Substitutions in a minibinder against a blue-light-activated protein

The target was a blue-light-activated protein from Methylobacterium gregans.

Target sequence: MNAHLPAPSPVVLVVEDESLVRMVAVDILEDEGFTILEAANADEAWAILEGRADIGVLFTDVNMPGMMDGLALATLVAERWPHIRLVITSGRRGFGNSEMPDNGQFVQKPYRQIDLMSAIAHAA

Starting binder sequence: SRRRFRRRLIEEVERYLEEVERDDGEAAELVRGFKRALELLEQADEDDLHQVVAYVVRLRRAYKAELEARRRQ

Predicted starting complex, target first:
Amino acid sequence: MNAHLPAPSPVVLVVEDESLVRMVAVDILEDEGFTILEAANADEAWAILEGRADIGVLFTDVNMPGMMDGLALATLVAERWPHIRLVITSGRRGFGNSEMPDNGQFVQKPYRQIDLMSAIAHAA
Amino acid sequence: SRRRFRRRLIEEVERYLEEVERDDGEAAELVRGFKRALELLEQADEDDLHQVVAYVVRLRRAYKAELEARRRQ
């Protein structure tokens, strides 16, 4: 009955340069009912973000080649679109939430489906 | 279990294998690894597919490192 339009499933932008890893993330998220947009790097992700108003979650790997990595991308997104929930993943041990935007969630690789879904549910 | 997802994984790993095979056999261990990965993808339960992907990613990183090393010779 709440008229303030909670979206039933947000649109998730998945940013990952390794195609196989991206395919796994997309498979998990589609099975959970999300609508998925894909980007292979930060530049593609930024172009998608500027062209869409309905993206509610950014899911990005930290380690991406190029001028901007996933943490830098997430930081800029948090500044420009503070309503977008941020989920950041890394295989590096020792990476923690101290470098994250306030509303970001970190998922340590390797992650299971439950870990990914918990991070998305708790991102605020 | 989406048969489409498994099929797409197999296709991508086949492309990696073809790339390595064209590389004149100097990466024979990697060729065996990619072939093993294809066997696993065909037979694995859905829950095991993500582990096979992790293995393939390590193989692919090893191959890229080998190519980089050769360009410096």

Nothing was measured in an assay; all structures and effects on binding were a model's predictions.

The first design, Leu9→Arg in binder helix 1, was predicted to impair binding relative to the starting sequence. The leucine had rested against the target's Met23, and with arginine the binder could not be placed reliably. A charged side chain was probably a poor partner for that nonpolar surface.

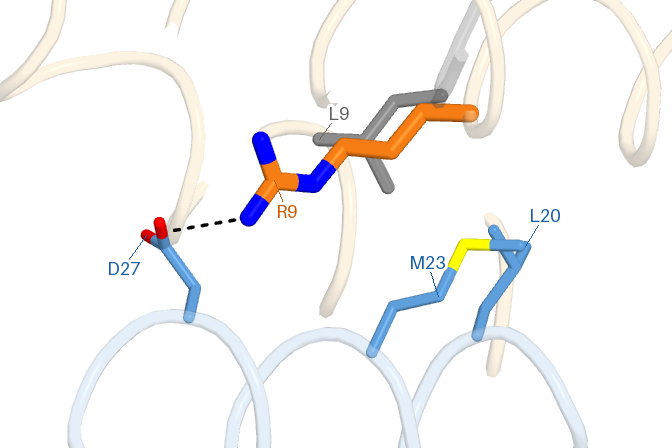
Leu9→Arg near target Leu20, Met23 and Asp27, with the old side chain in gray, the new one in orange and target residues in blue. Each close-up shows one of several predicted models, with close polar atoms joined by dashes; a bond that most other predictions lack is treated as absent in the text.

His50→Met, in helix 3, left predicted binding about the same. Histidine had touched the target's Val24 and Ile28; the flexible, nonpolar methionine kept Val24 and reached Val21, Pro110 and Tyr111. Binder Val53 also met target Val21, and binder Val57 met target Glu18. The wider contact brought no clear advantage, and the starting sequence remained the current lead.

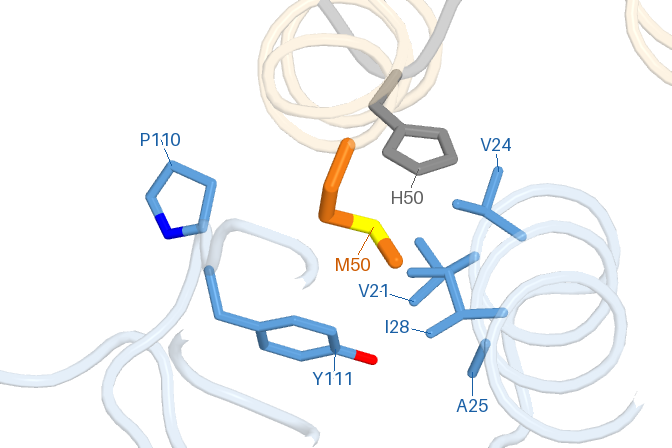
His50→Met among target Val21, Val24, Ile28, Pro110 and Tyr111.

Glu12→Ala/Tyr16→Trp, both in helix 1, was predicted to impair binding severely. The glutamate had hydrogen-bonded to target Ser19 and the tyrosine to target Glu18, and both had lain against target Leu20. No dependable complex emerged. Alanine may have left a gap, or the larger ring may have fitted badly, but the two effects could not be separated.

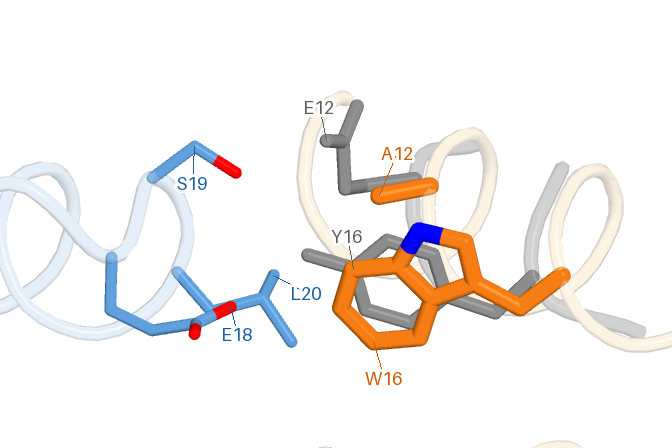
Glu12→Ala/Tyr16→Trp laid onto the earlier design's pose, with target Glu18, Ser19 and Leu20.

With Phe5→Ile/Leu9→Thr, predicted binding was impaired. The phenylalanine in helix 1 had covered the target's Met23, Val24 and Asp27, with the leucine sharing Met23. The new binding mode was uncertain. Both replacements are smaller and branch at the beta carbon, which could have cost reach as well as helix stability.

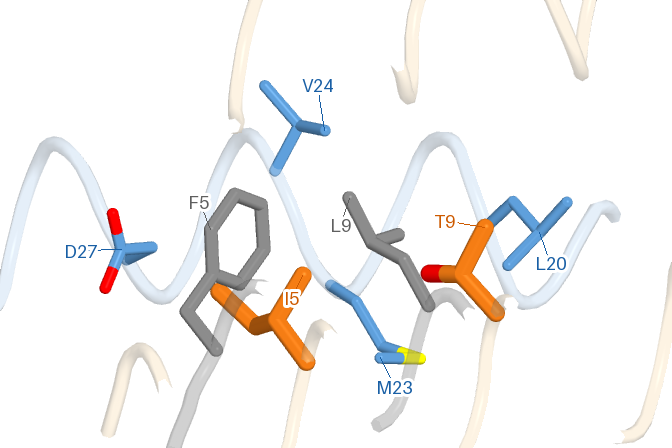
Phe5→Ile/Leu9→Thr beside target Leu20, Met23, Val24 and Asp27.

Phe5→Trp/Arg8→Glu in helix 1 was also expected to impair binding. Both original side chains had leaned on target Met23, and the model gave no trustworthy arrangement for their replacements. Tryptophan may have been too bulky, or glutamate unwelcome near an acidic part of the target.

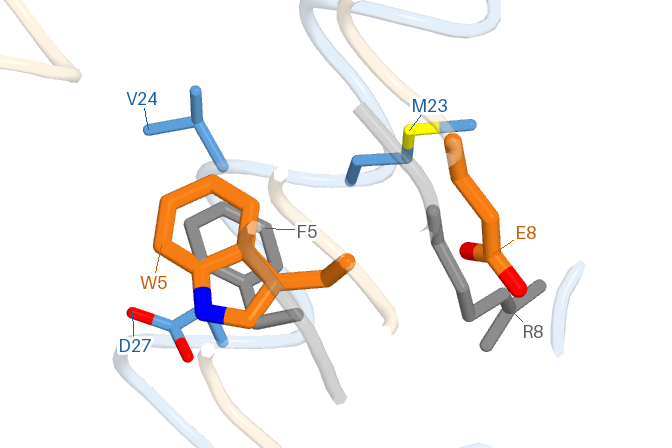
Phe5→Trp/Arg8→Glu with target Met23, Val24 and Asp27.

For Phe5→Lys/Tyr16→Met, the model predicted greatly impaired binding. The design removed aromatic rings from two separate turns of helix 1 and had no well-defined position on the target. Plausible causes were the lysine's charge beside target Met23 and Val24, and the loss of the tyrosine's hydrogen bond to target Glu18.

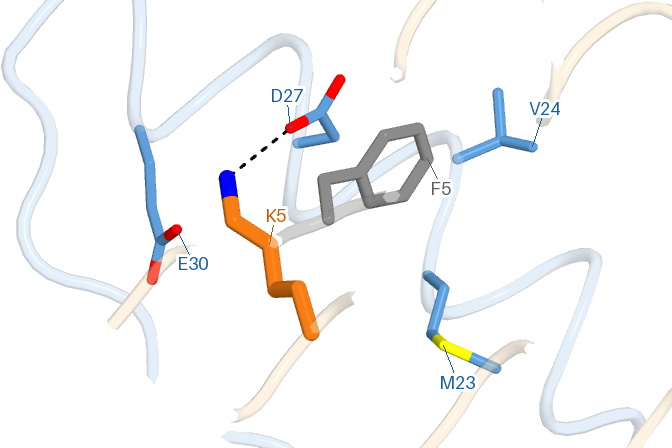
Phe5→Lys with target Met23, Val24, Asp27 and Glu30.

Glu46→Ile in helix 3 made little difference to predicted binding and was not kept. Neither side chain touched the target consistently. The hydrogen bond from binder Tyr16 to target Glu18 disappeared, which suggested that this bond alone mattered little.

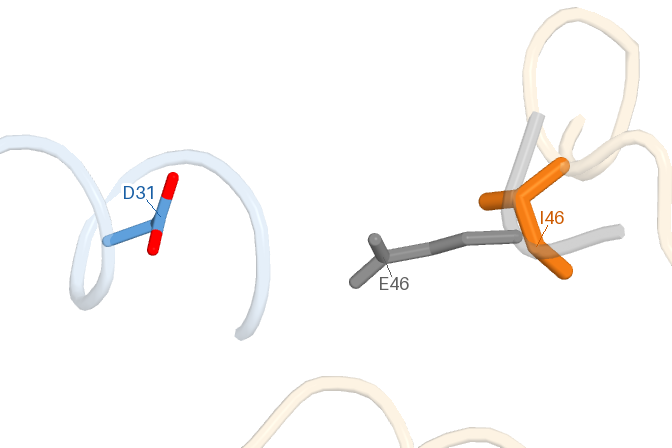
Glu46→Ile with target Asp31.

Arg32→Glu/Gln51→Ala, in helices 2 and 3 respectively, was predicted to improve binding and became the current lead. Neither position made lasting contact with the target before or after, although binder Glu12 gained contact with target Met23. The contacts did not really explain the gain. Altered overall charge or alanine's preference for helices might have contributed, but neither substitution was tried alone.

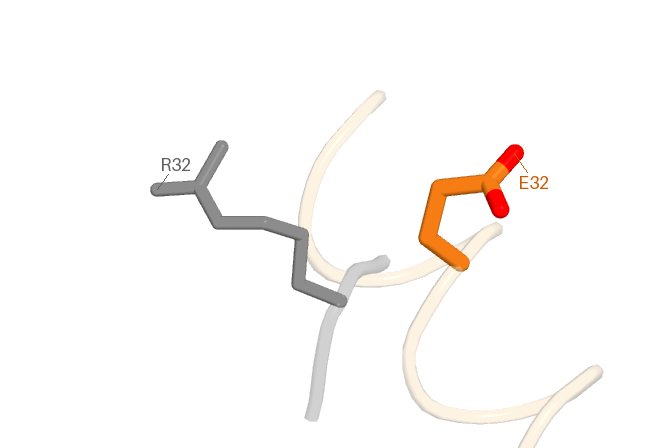
Arg32→Glu, with no target residue close enough to draw.

Against this lead, Arg8→Gln/Glu12→Gln in helix 1 was predicted to impair binding. In the lead's model the arginine lay on target Met23 and formed a salt bridge with target Glu38, whereas its replacement only grazed Met23. Binder Gln12 still touched the target's Ser19, Leu20 and Met23 but lacked the glutamate's hydrogen bond to Ser19. Binder Tyr16 lost a hydrogen bond to that same serine. Neutral amides seemed unable to stand in for one or both charged groups.

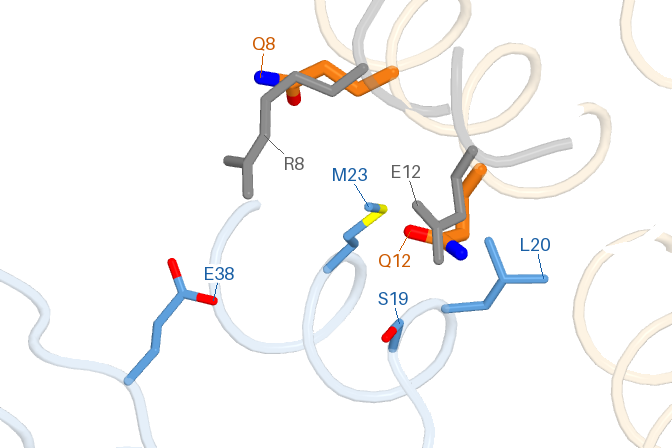
Arg8→Gln/Glu12→Gln with target Ser19, Leu20, Met23 and Glu38.

The loop substitution Glu26→Ala had no appreciable effect on predicted binding. This fitted a position where neither residue engaged the target steadily, and the current lead was retained.

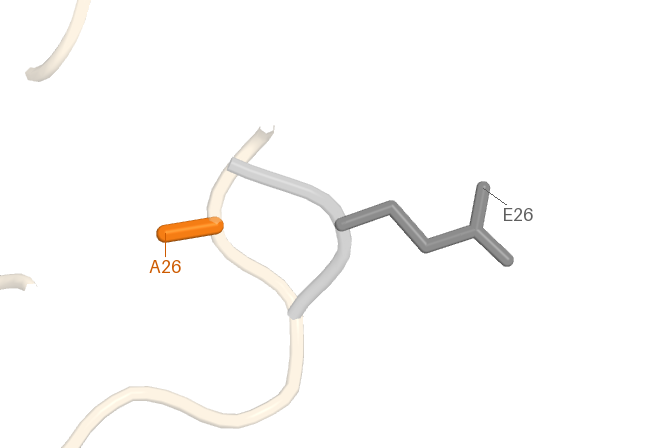
Glu26→Ala, with the old binder laid onto the new pose and no target residue near enough to draw.

Phe5→Leu/His50→Met was predicted to improve binding, and both substitutions joined the current lead. Leucine preserved the ring's contacts with target Met23, Val24 and Asp27. Methionine gave up the histidine's contact with target Ile28 and its hydrogen bond to target Asp27, settling against the target's Val21, Val24, Pro110 and Tyr111.

The binder also shifted. Its Leu9 moved from target Met23 to Leu20 and Val24, and its Arg2 gained a hydrogen bond to target Gln113, while its Arg8 and Glu12 lost their polar links to target Glu38 and Ser19. A better nonpolar fit may have outweighed those losses. Methionine alone had been neutral in the starting sequence, so the benefit could have come from leucine or from the combination.

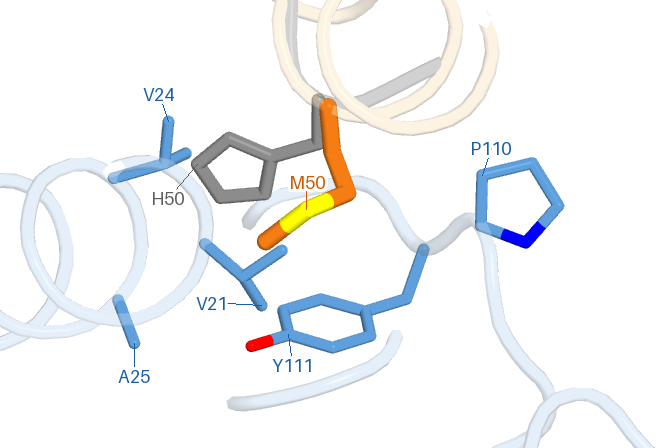
His50→Met, with the old binder laid onto the new pose, among target Val21, Val24, Ala25, Pro110 and Tyr111.

Arg8→Ser/Leu9→Ala in helix 1 sharply impaired predicted binding. The arginine had covered target Met23 and the leucine target Leu20 and Val24; without them the model found no convincing placement. The short replacements probably could not reach this hydrophobic patch.

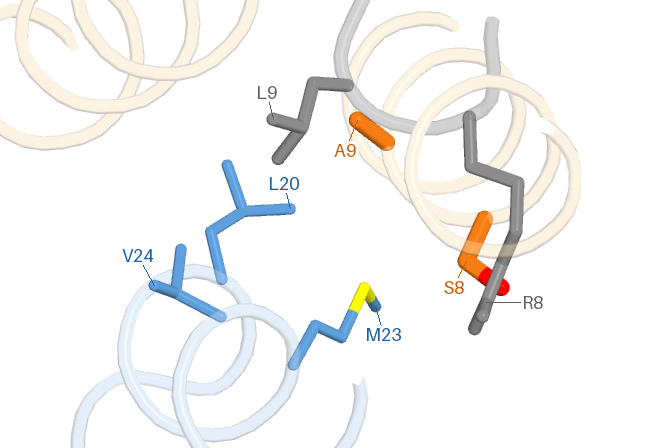
Arg8→Ser/Leu9→Ala facing target Leu20, Met23 and Val24.

Glu12→Gln, this time alone, was predicted to impair binding. Glutamate had touched the target's Leu20 and Met23, and glutamine kept only Leu20. Because the two side chains are nearly the same size, the carboxylate appeared to matter, even though it no longer hydrogen-bonded to target Ser19 in the current lead.

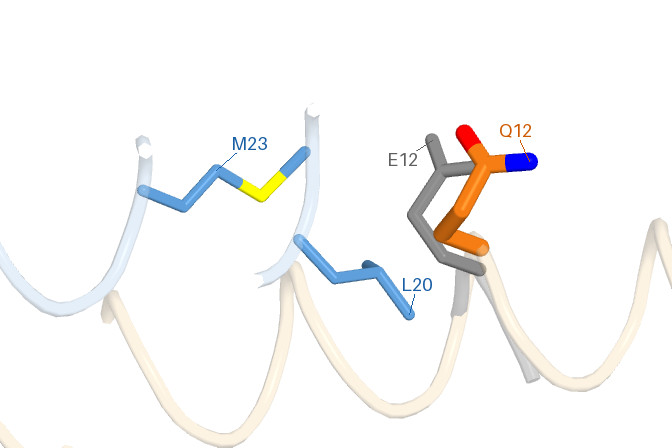
Glu12→Gln with target Leu20 and Met23.

Ala54→Leu in helix 3 was predicted to improve binding greatly and was carried forward. Alanine had made no consistent contact, whereas leucine reached the target's Lys109 and Pro110. It probably buried the proline ring and the nonpolar stem of the lysine, extending the interface along the loop already touched by binder Met50.

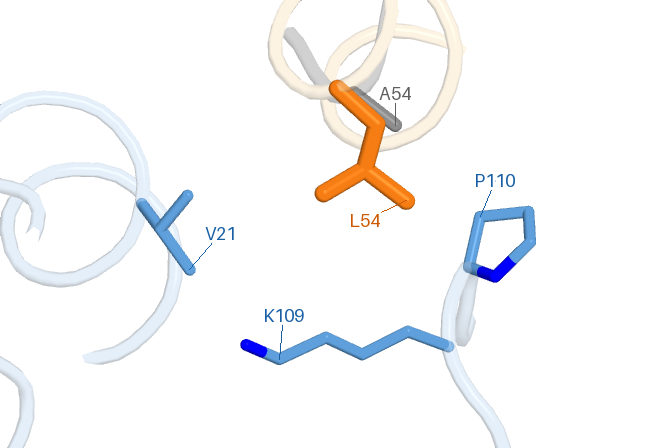
Ala54→Leu with target Val21, Lys109 and Pro110.

Val13→Phe in helix 1 impaired computed binding. Valine had only brushed target Leu20. The ring made fuller contact there, but binder Leu9 lost its hold on target Val24, so the added bulk may have disturbed the neighboring fit.

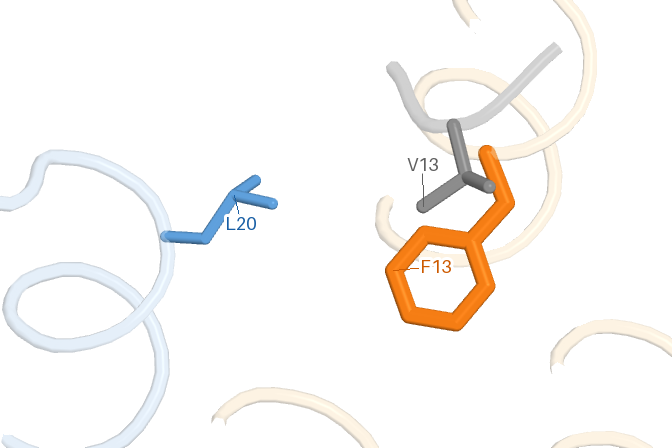
Val13→Phe beside target Leu20.

After Arg2→Glu, at the start of helix 1, predicted binding was essentially unchanged, and the current lead stayed. Arginine had formed salt bridges with target Asp27 and Asp31 and a hydrogen bond to target Gln113. Glutamate scarcely reached the two aspartates, and binder Glu46 came close to the like charge of target Asp31. The arginine's bonds apparently added little, perhaps because water competes for such groups at an interface's edge.

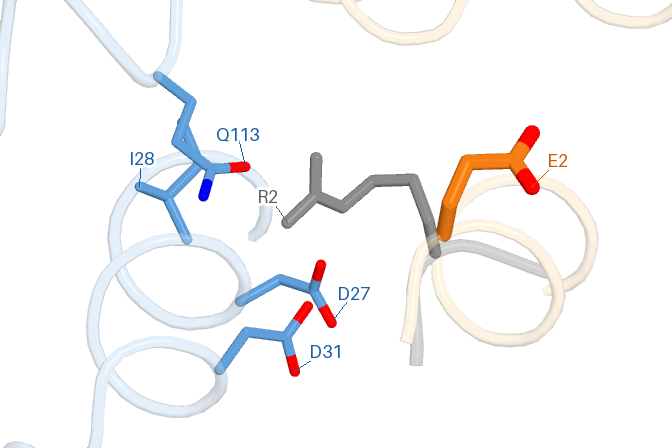
Arg2→Glu with target Asp27, Ile28, Asp31 and Gln113.

The best design overall was Phe5→Leu/Arg32→Glu/His50→Met/Gln51→Ala/Ala54→Leu. It was predicted to bind far better than the starting sequence, and its interface was modelled with confidence.

Final binder sequence: SRRRLRRRLIEEVERYLEEVERDDGEAAELVEGFKRALELLEQADEDDLMAVVLYVVRLRRAYKAELEARRRQ

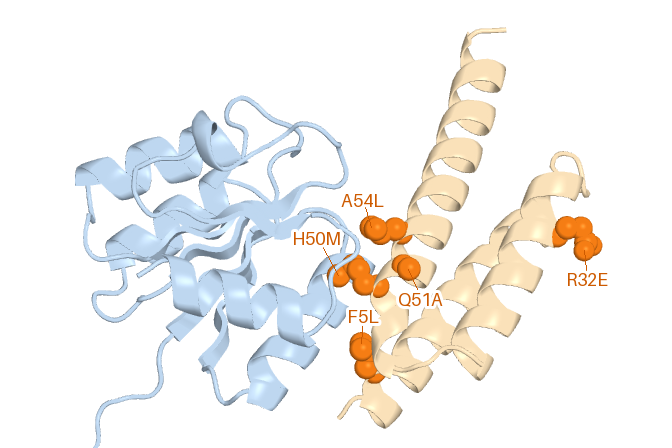
The final complex, with the target in pale blue, the binder in pale orange and side chains that differ from the start as orange spheres.

Overall, the predictions favored a binder that covered the target's helical patch of Leu20, Val21, Met23 and Val24 and continued onto its Lys109 to Tyr111 loop. Medium-sized nonpolar side chains suited this job: binder Leu5 and Leu9 in helix 1, and Met50, Val53 and Leu54 in helix 3, with Leu54 giving the only gain traced to a single substitution. Around them, the predictions favored keeping binder Glu12 and, less certainly because they were changed only in pairs, Arg8 and Tyr16. A salt bridge from binder Arg61 to target Glu18 appeared in the final model but was never probed, and those of binder Arg2 seemed dispensable. The predictions argued against a positive charge at binder position 9, a bulky ring at 13, removing the charge at 12, and shortening 8 and 9 together.